Design review of a minibinder against an alphaproteobacterial peroxiredoxin

The target is a peroxiredoxin from Alphaproteobacteria.

Target sequence: MPGMRKSLKKQGLAIVFAEANHARLHGGLSLALAAAALGRPVRLFFQGEAVCALQVERHWAGDKAYRAGGLPQLSELLDQAIGLGLPIMACESGIHLCSLSAQGLIAGVETGGLVAFLADAREDELLFV

Starting binder sequence: MSAKDEILKIAKEYDDKSDREFLSALRDFLTAHKDSASEEEIYEIVKVMAENLDPQRFKIVIVVALVEVGFTKLAKVGIKILKEKRAQ

Predicted starting complex, target first:
């Protein structure tokens, strides 16, 4: 008797962001949210200049064009990721690179290292954006 | 038919359907109401969804509303209601 059921295995997705590039961040965060909506565990790591995207009240020139085209702004994607409980970790060296203080990061972001991130990711699919 | 009644019908009719079938009906519904729904109607829609969809399908609504349809107000209300449920 074949069971009509979804796959019970939900392979996780671990995404590393390396660039402060609006289009890449937007695409990577959209992918993260879609995977999470389908029940996959998703965790995010921001390394290097990408940490600058986690800055409170960051303004992106690209957001205006995206809003005009009916697409979400980058901050809205980040807010949704946090609201859905996706773990977000920022590399401490990236915080220094972006000249940020602890007050400069949006709420809900943990600081840590790539080794700790990968230890938590275990057998997740890895994506470098 | 009101947006509230429409979404309740979708939640019930698609309960035993695949996620792909649900997504198709969901996208059509969200697109049809994105520009016309008042803030009170949005809250009512989201409340019906939260009460009648399983948690994973409710999460699909929140993400699709923002990422695919651009119904940002509904997506934000969805997160707010999700957080309120967790606080209980």
């Amino acid at each position: 008797m074949p069971g009509m059921r979804k796959s019970l295995k939900k392979q996780g997705l671990a995404i590393v962001f390396a660039e402060a590039n609006h289009a890449r961040l937007h695409g990577g965060l959209s992918l993260a949210l879609a995977a999470a909506a389908l029940g996959r565990p998703v965790r995010l790591f921001f390394q290097g200049e990408a940490v600058c995207a986690l800055q409170v009240e960051r303004h992106w020139a690209g957001d205006k064009a995206y809003r005009a085209g009916g697409l979400p702004q980058l901050s809205e994607l980040l807010d949704q990721a946090i609201g859905l409980g996706l773990p977000i970790m920022a590399c401490e060296s990236g915080i220094h690179l972006c000249s940020l203080s602890a007050q400069g990061l949006i709420a809900g972001v943990e600081t840590g290292g790539l080794v700790a991130f990968l230890a938590d990711a275990r057998e997740d699919e890895l994506l470098f954006v | 038919m009101s947006a509230k009644d429409e979404i309740l019908k979708i939640a019930k009719e698609y309960d035993d359907k695949s996620d792909r079938e649900f997504l198709s009906a969901l996208r059509d519904f969200l697109t049809a109401h994105k520009d016309s729904a008042s803030e009170e109607e949005i809250y009512e829609i989201v409340k019906v969804m939260a009460e009648n969809l399983d948690p994973q399908r409710f999460k699909i609504v929140i993400v699709v509303a923002l990422v695919e349809v651009g119904f940002t107000k509904l997506a934000k209300v969805g997160i707010k209601i999700l957080k309120e449920k967790r606080a209980q």

Every structure and binding outcome here is computed, and none is measured.

The first candidate makes the swap Q56A, which leaves the predicted hold on the target looser than that of the starting design. Binder Q56, on helix 4, hydrogen bonds to the backbone of target A36 and A37, whereas alanine only grazes A37. The shorter side chain presumably lacks both the reach and the polar group this spot uses. The starting design remains the reference, the best design so far and the base for each new candidate.

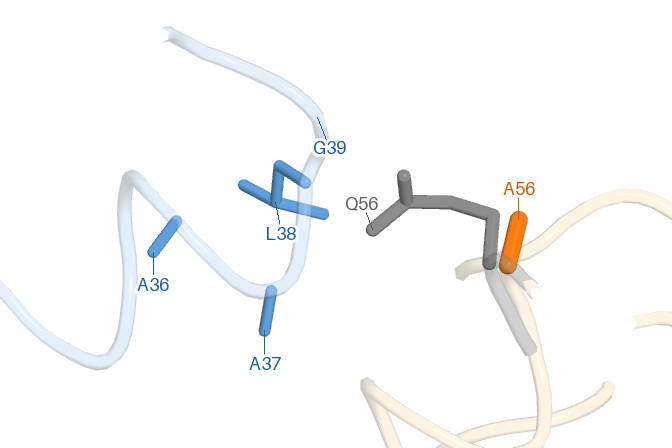
Q56A beside target A36, A37, L38 and G39, with the old side chain in gray, the new one in orange and target residues in blue. Each close-up shows one of several predicted models, with close polar atoms joined by dashes; only those that persist from model to model count as bonds in the text.

Given V63E and L82F together, the model expects greatly diminished binding. In the reference, binder V63 on helix 4 rests against target L33 and A37, and binder L82 on helix 5 skims target G83 and L84. The candidate cannot be placed reliably on the target. Burying a charge among nonpolar side chains is a likely cause, though this pair does not separate the swaps. It is dropped.

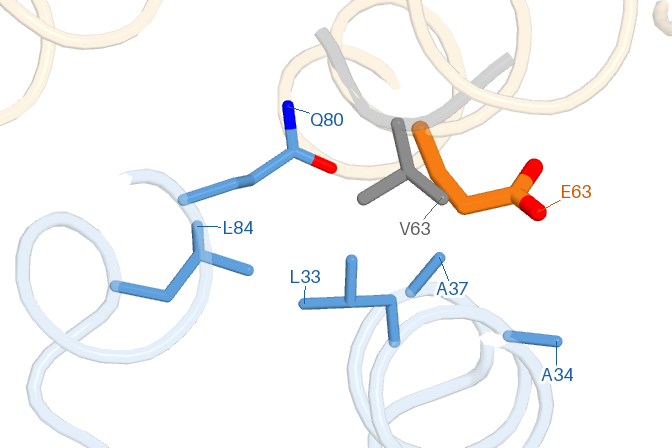
V63E among target L33, A34, A37, Q80 and L84.

As I read the prediction, T72S is a gain for binding. Binder T72, on helix 5, hardly meets target E76, while serine hydrogen bonds to it, perhaps because losing the methyl group lets the hydroxyl turn toward the carboxylate. Elsewhere, binder D54 gains a salt bridge with target R5, and binder R57 settles against that same arginine despite their like charges. This candidate becomes the reference.

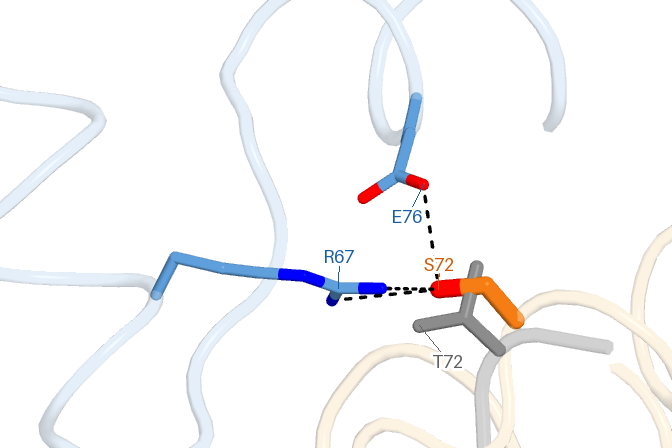
T72S with target R67 and E76.

The modelled interface after Q56L is plausibly less stable. In the current reference, binder Q56 makes only glancing contact with target R5, A37 and L38, and leucine sits more fully against L38. The contacts therefore do not explain the loss, although leucine does give up any chance of side-chain hydrogen bonding. Glutamine stays.

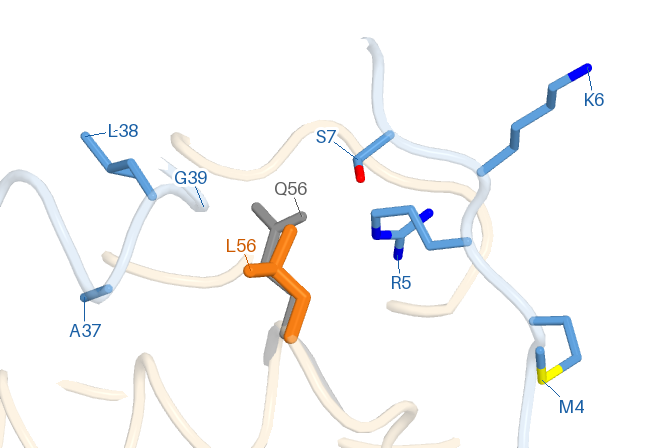
Q56L near target R5, K6, A37, L38 and G39.

K83R leaves the predicted hold about as it is. Binder K83, on helix 5, brushes target G83, and arginine brushes both I82 and G83. One long, positive side chain replaces another without forming a firm contact, which fits the neutral result. The swap is not kept.

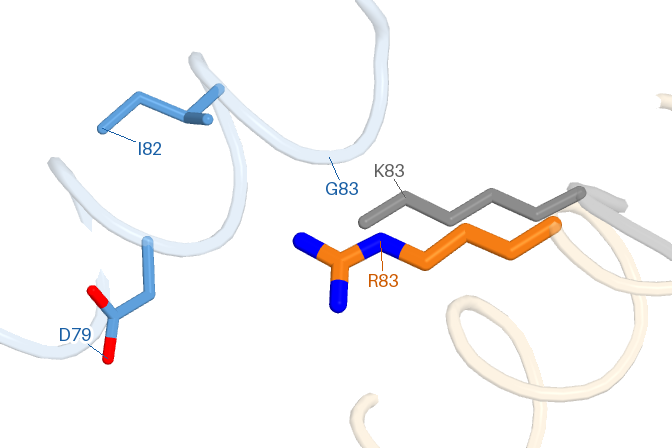
K83R alongside target D79, I82 and G83.

With I79L and L82F, both on helix 5, the model expects improved binding. Binder I79 lies against target G83 and L84, and leucine keeps both while reaching target Q80. Binder F82 rests on target L84, which L82 only skims. Binder Q56 also gains a hydrogen bond to the backbone of target A36, and binder K83 closes onto target G83. Fuller nonpolar coverage of this target helix may be the benefit, but neither swap can be credited alone. Both enter the reference.

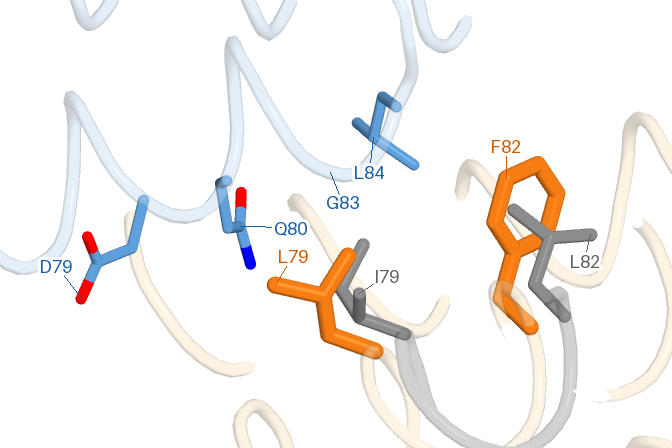
I79L and L82F facing target D79, Q80, G83 and L84.

The way I see it, A3L is a non-event for predicted binding. Position 3, on binder helix 1, has no lasting contact with the target as either residue. Elsewhere, binder K59 gains contact with target A37 and L84, while binder Q56 loses its hydrogen bonds to the backbone of target A36 and A37. These distant shifts bring no clear net change, and the reference stands.

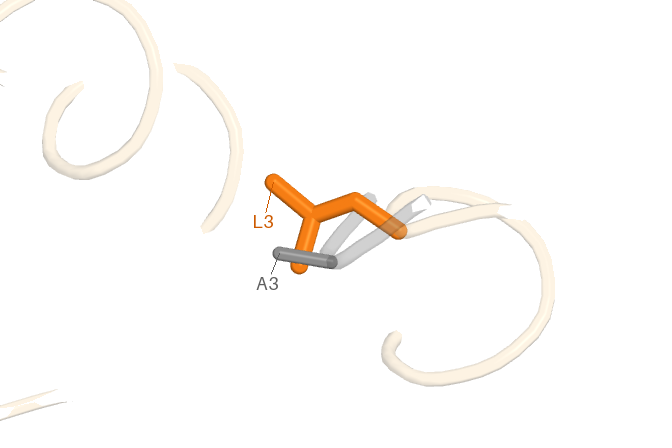
A3L, with no target residue close enough to be drawn.

After S72A and L79F, the interface is predicted to be far less stable. In the reference, binder S72 hydrogen bonds to target R67 and E76, and binder L79 fits against target Q80, G83 and L84. The candidate has no trustworthy bound arrangement to inspect. Alanine removes the hydroxyl and phenylalanine may be too bulky for the leucine's place, so either or both could be responsible. Neither is kept.

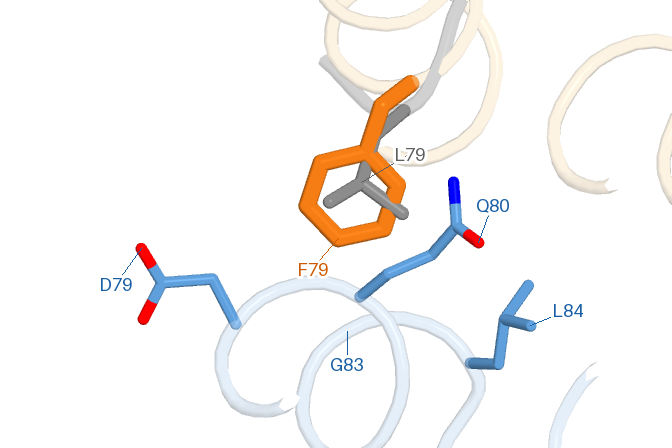
L79F with target D79, Q80, G83 and L84.

V63N with F82I leaves the predicted hold far looser than the reference's. Binder N63 still meets target A37, but trades valine's nonpolar contact with target L33 for a hydrogen bond to its backbone. Binder I82 rests on target L84, as phenylalanine does. Binder I60 and R86 pick up target L38 and L84, respectively, while binder Q56 loses its bonds to the target backbone and binder I62 loses its packing against target Q80. A polar amide in a greasy patch is the likelier culprit, though it is not tested alone. The pair is discarded.

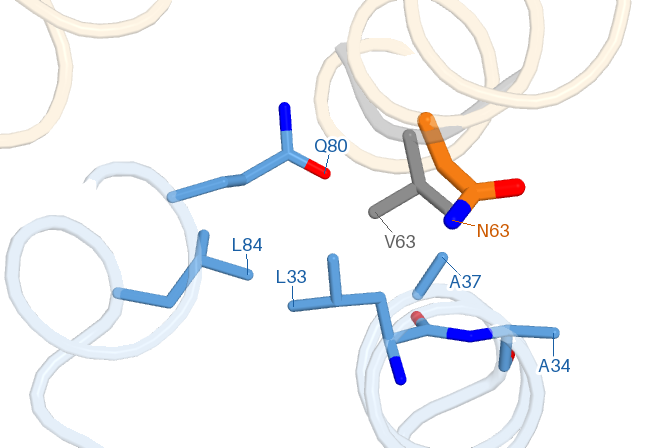
V63N among target L33, A34, A37, Q80 and L84.

Given V63F and K83T, the model expects diminished binding. Binder F63 spreads over target S30, L33 and A34 and gives up valine's contact with A37. Binder T83 hydrogen bonds to the backbone of target G83, where lysine simply leans on it. Binder Q56 and K59 gain contact with target L38 and A37, respectively, but Q56 loses its bond to target A36, and binder L66 comes away from target L77 and Q80. The ring may be shifting helix 4 out of its seat. The reference is unchanged.

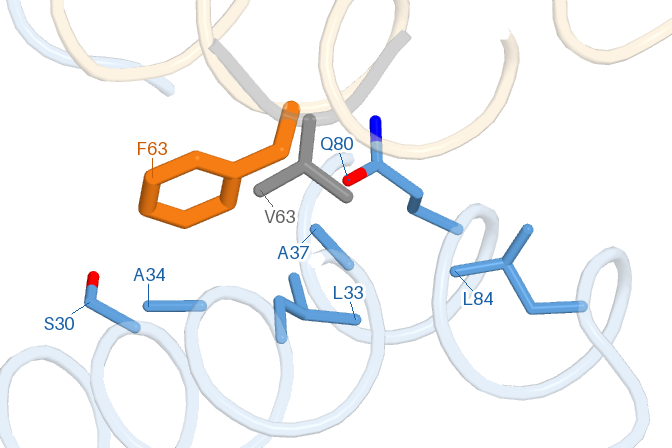
V63F beside target S30, L33, A34 and A37.

I read V67L as a predicted gain for binding. On helix 4, binder V67 contacts target L33, whereas the longer leucine reaches target S30. Binder L66 loses contact with target L77, and binder K76 loses a salt bridge with target E76, so the contacts alone do not account for the improvement. Leucine may simply fit the local surface better. The swap joins the reference.

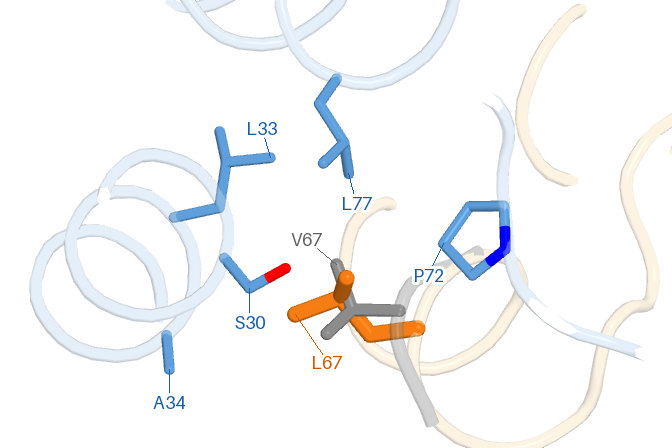
V67L near target S30, L33, A34, P72 and L77.

The modelled interface after D16G and Q56V is plausibly less stable. Binder position 16, in a loop, makes no sustained target contact either way. Binder Q56 now bonds to the backbone of target A37 and lies against L38, while valine merely grazes A37. Target R5 also loses its salt bridges with binder D15 and D54 and its backbone hydrogen bond with D15. Glycine could loosen the loop next to D15, but valine's short, nonpolar side chain could equally be at fault. Both swaps are dropped.

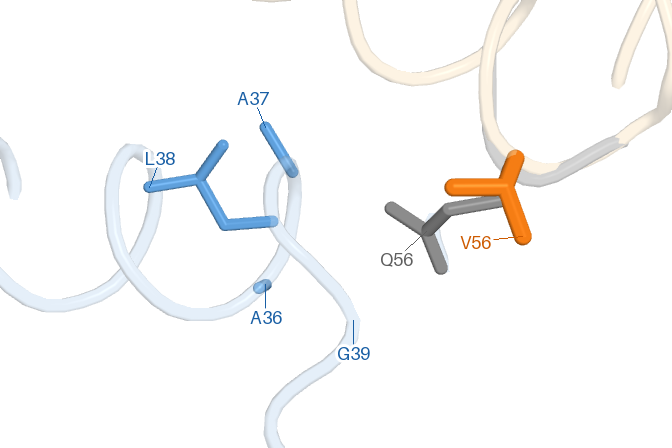
Q56V with target A36, A37, L38 and G39.

Q56E leaves the computed hold looser. Glutamate only skirts target A37 and G39, losing glutamine's backbone bond to A37 and its contact with target L38. Binder D15 again lets go of target R5. Glutamate is close to glutamine in size but cannot donate a hydrogen bond to a backbone carbonyl, which suggests that the amide matters. Alanine, leucine and valine lack that donor too. The reference keeps Q56.

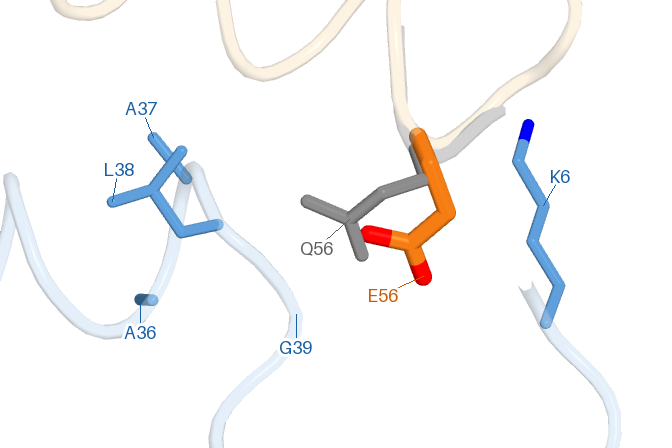
Q56E near target K6, A36, A37, L38 and G39.

With L66A and K83R, the model expects weaker binding. Binder L66, on helix 4, spans target P72, E76 and Q80, and alanine retains only P72. Binder position 83 rests on target G83 as either lysine or arginine. Since K83R alone is about neutral on an earlier reference, the lost leucine bulk is the probable cause. The pair is not carried forward.

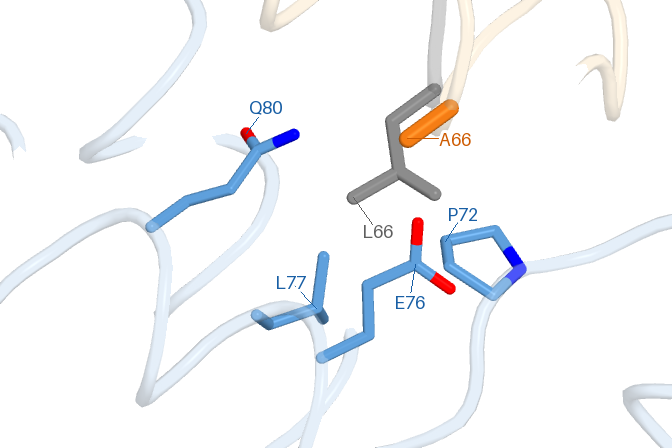
L66A facing target P72, E76, L77 and Q80.

To my eye, F82V makes no real difference to predicted binding. Binder F82 lies on target L84, while valine makes only light contact with G83 and L84. The ring thus seems dispensable here, which hints, without proving it, that I79L matters more in the earlier paired gain. The reference retains F82.

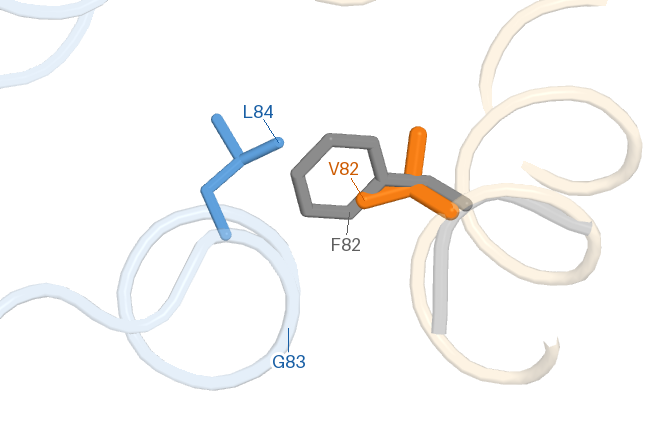
F82V beside target G83 and L84.

The interface after D16F and D54F is expected to be far less stable. Both are binder loop positions: D16 has no regular target contact, whereas D54 forms a salt bridge with target R5 and rests against K6. The model finds no convincing placement for this candidate. Losing the charge pair is a reasonable explanation, but large aromatic groups could also disturb the binder's loops. Neither swap is kept.

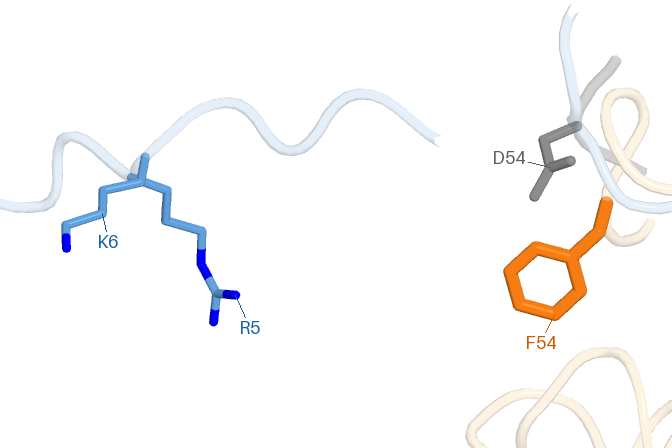
D54F with target R5 and K6.

I60V with L67N leaves the predicted hold looser. Binder position 60, on helix 4, contacts target A37 as either residue. Binder N67 gives up leucine's seat on target S30 and only brushes S30, L33, P72, L77 and Q80. Binder Q56 loses its backbone bond to target A37. Binder D54 and F82 gain packing against target R5 and G83, respectively, and binder K76 regains its salt bridge with target E76, but these do not compensate. Asparagine probably suits this largely nonpolar site poorly, though I60V may contribute. The reference stands.

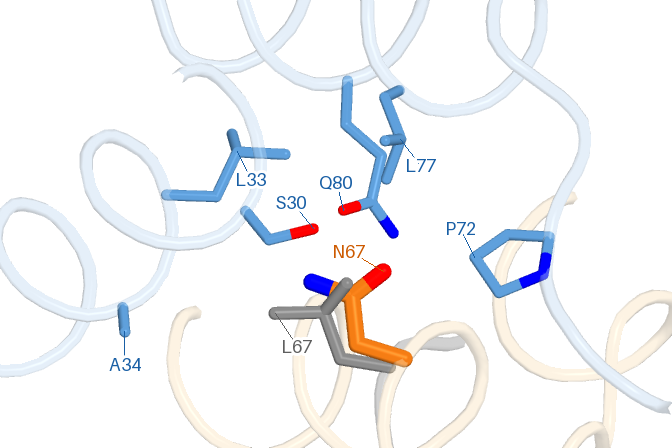
L67N among target S30, L33, A34, P72, L77 and Q80.

The best design overall carries V67L, T72S, I79L and L82F, and is predicted to bind far better than the start, with a confidently modelled interface.

Final binder sequence: MSAKDEILKIAKEYDDKSDREFLSALRDFLTAHKDSASEEEIYEIVKVMAENLDPQRFKIVIVVALLEVGFSKLAKVGLKIFKEKRAQ

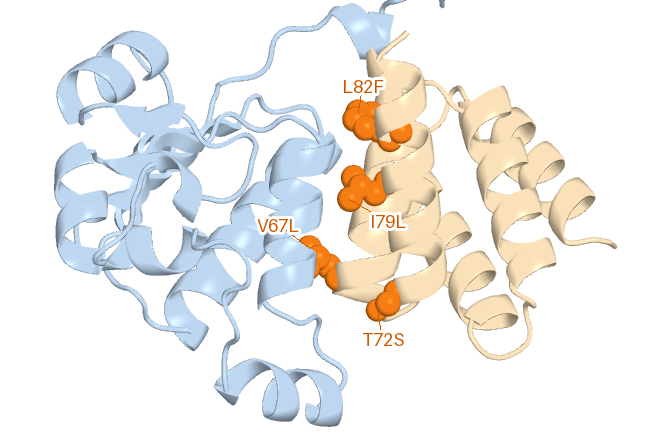
The whole final complex, with the target in pale blue, the binder in pale orange and side chains that differ from the start as orange spheres.

For this target, the predictions favor a nonpolar face of medium-sized side chains on binder helices 4 and 5. On helix 4, binder I60 and V63 cover target A37, with V63 also on L33. Binder L66 spans target P72, E76 and Q80, binder L67 reaches target S30, and binder I62 meets target Q80 through packing and a backbone hydrogen bond. On helix 5, binder L79 covers target Q80, G83 and L84. The end of that helix is more tolerant, accepting phenylalanine or valine at 82 and lysine or arginine at 83.

Around this face, the predictions favor specific polar partners: glutamine at binder 56 for the target backbone at A37, and aspartates at binder 15 and 54 for target R5, although neither aspartate is tested alone. Serine is preferred to threonine at binder 72, even though its bond to target E76 is not a firm feature of the final complex.

The predictions argue against replacing binder Q56 with a nonpolar or acidic residue. On the less direct evidence of paired swaps, they also disfavor a charged, polar or aromatic residue at binder 63, a shortened side chain at 66, a polar one at 67, and phenylalanine at 54 or 79.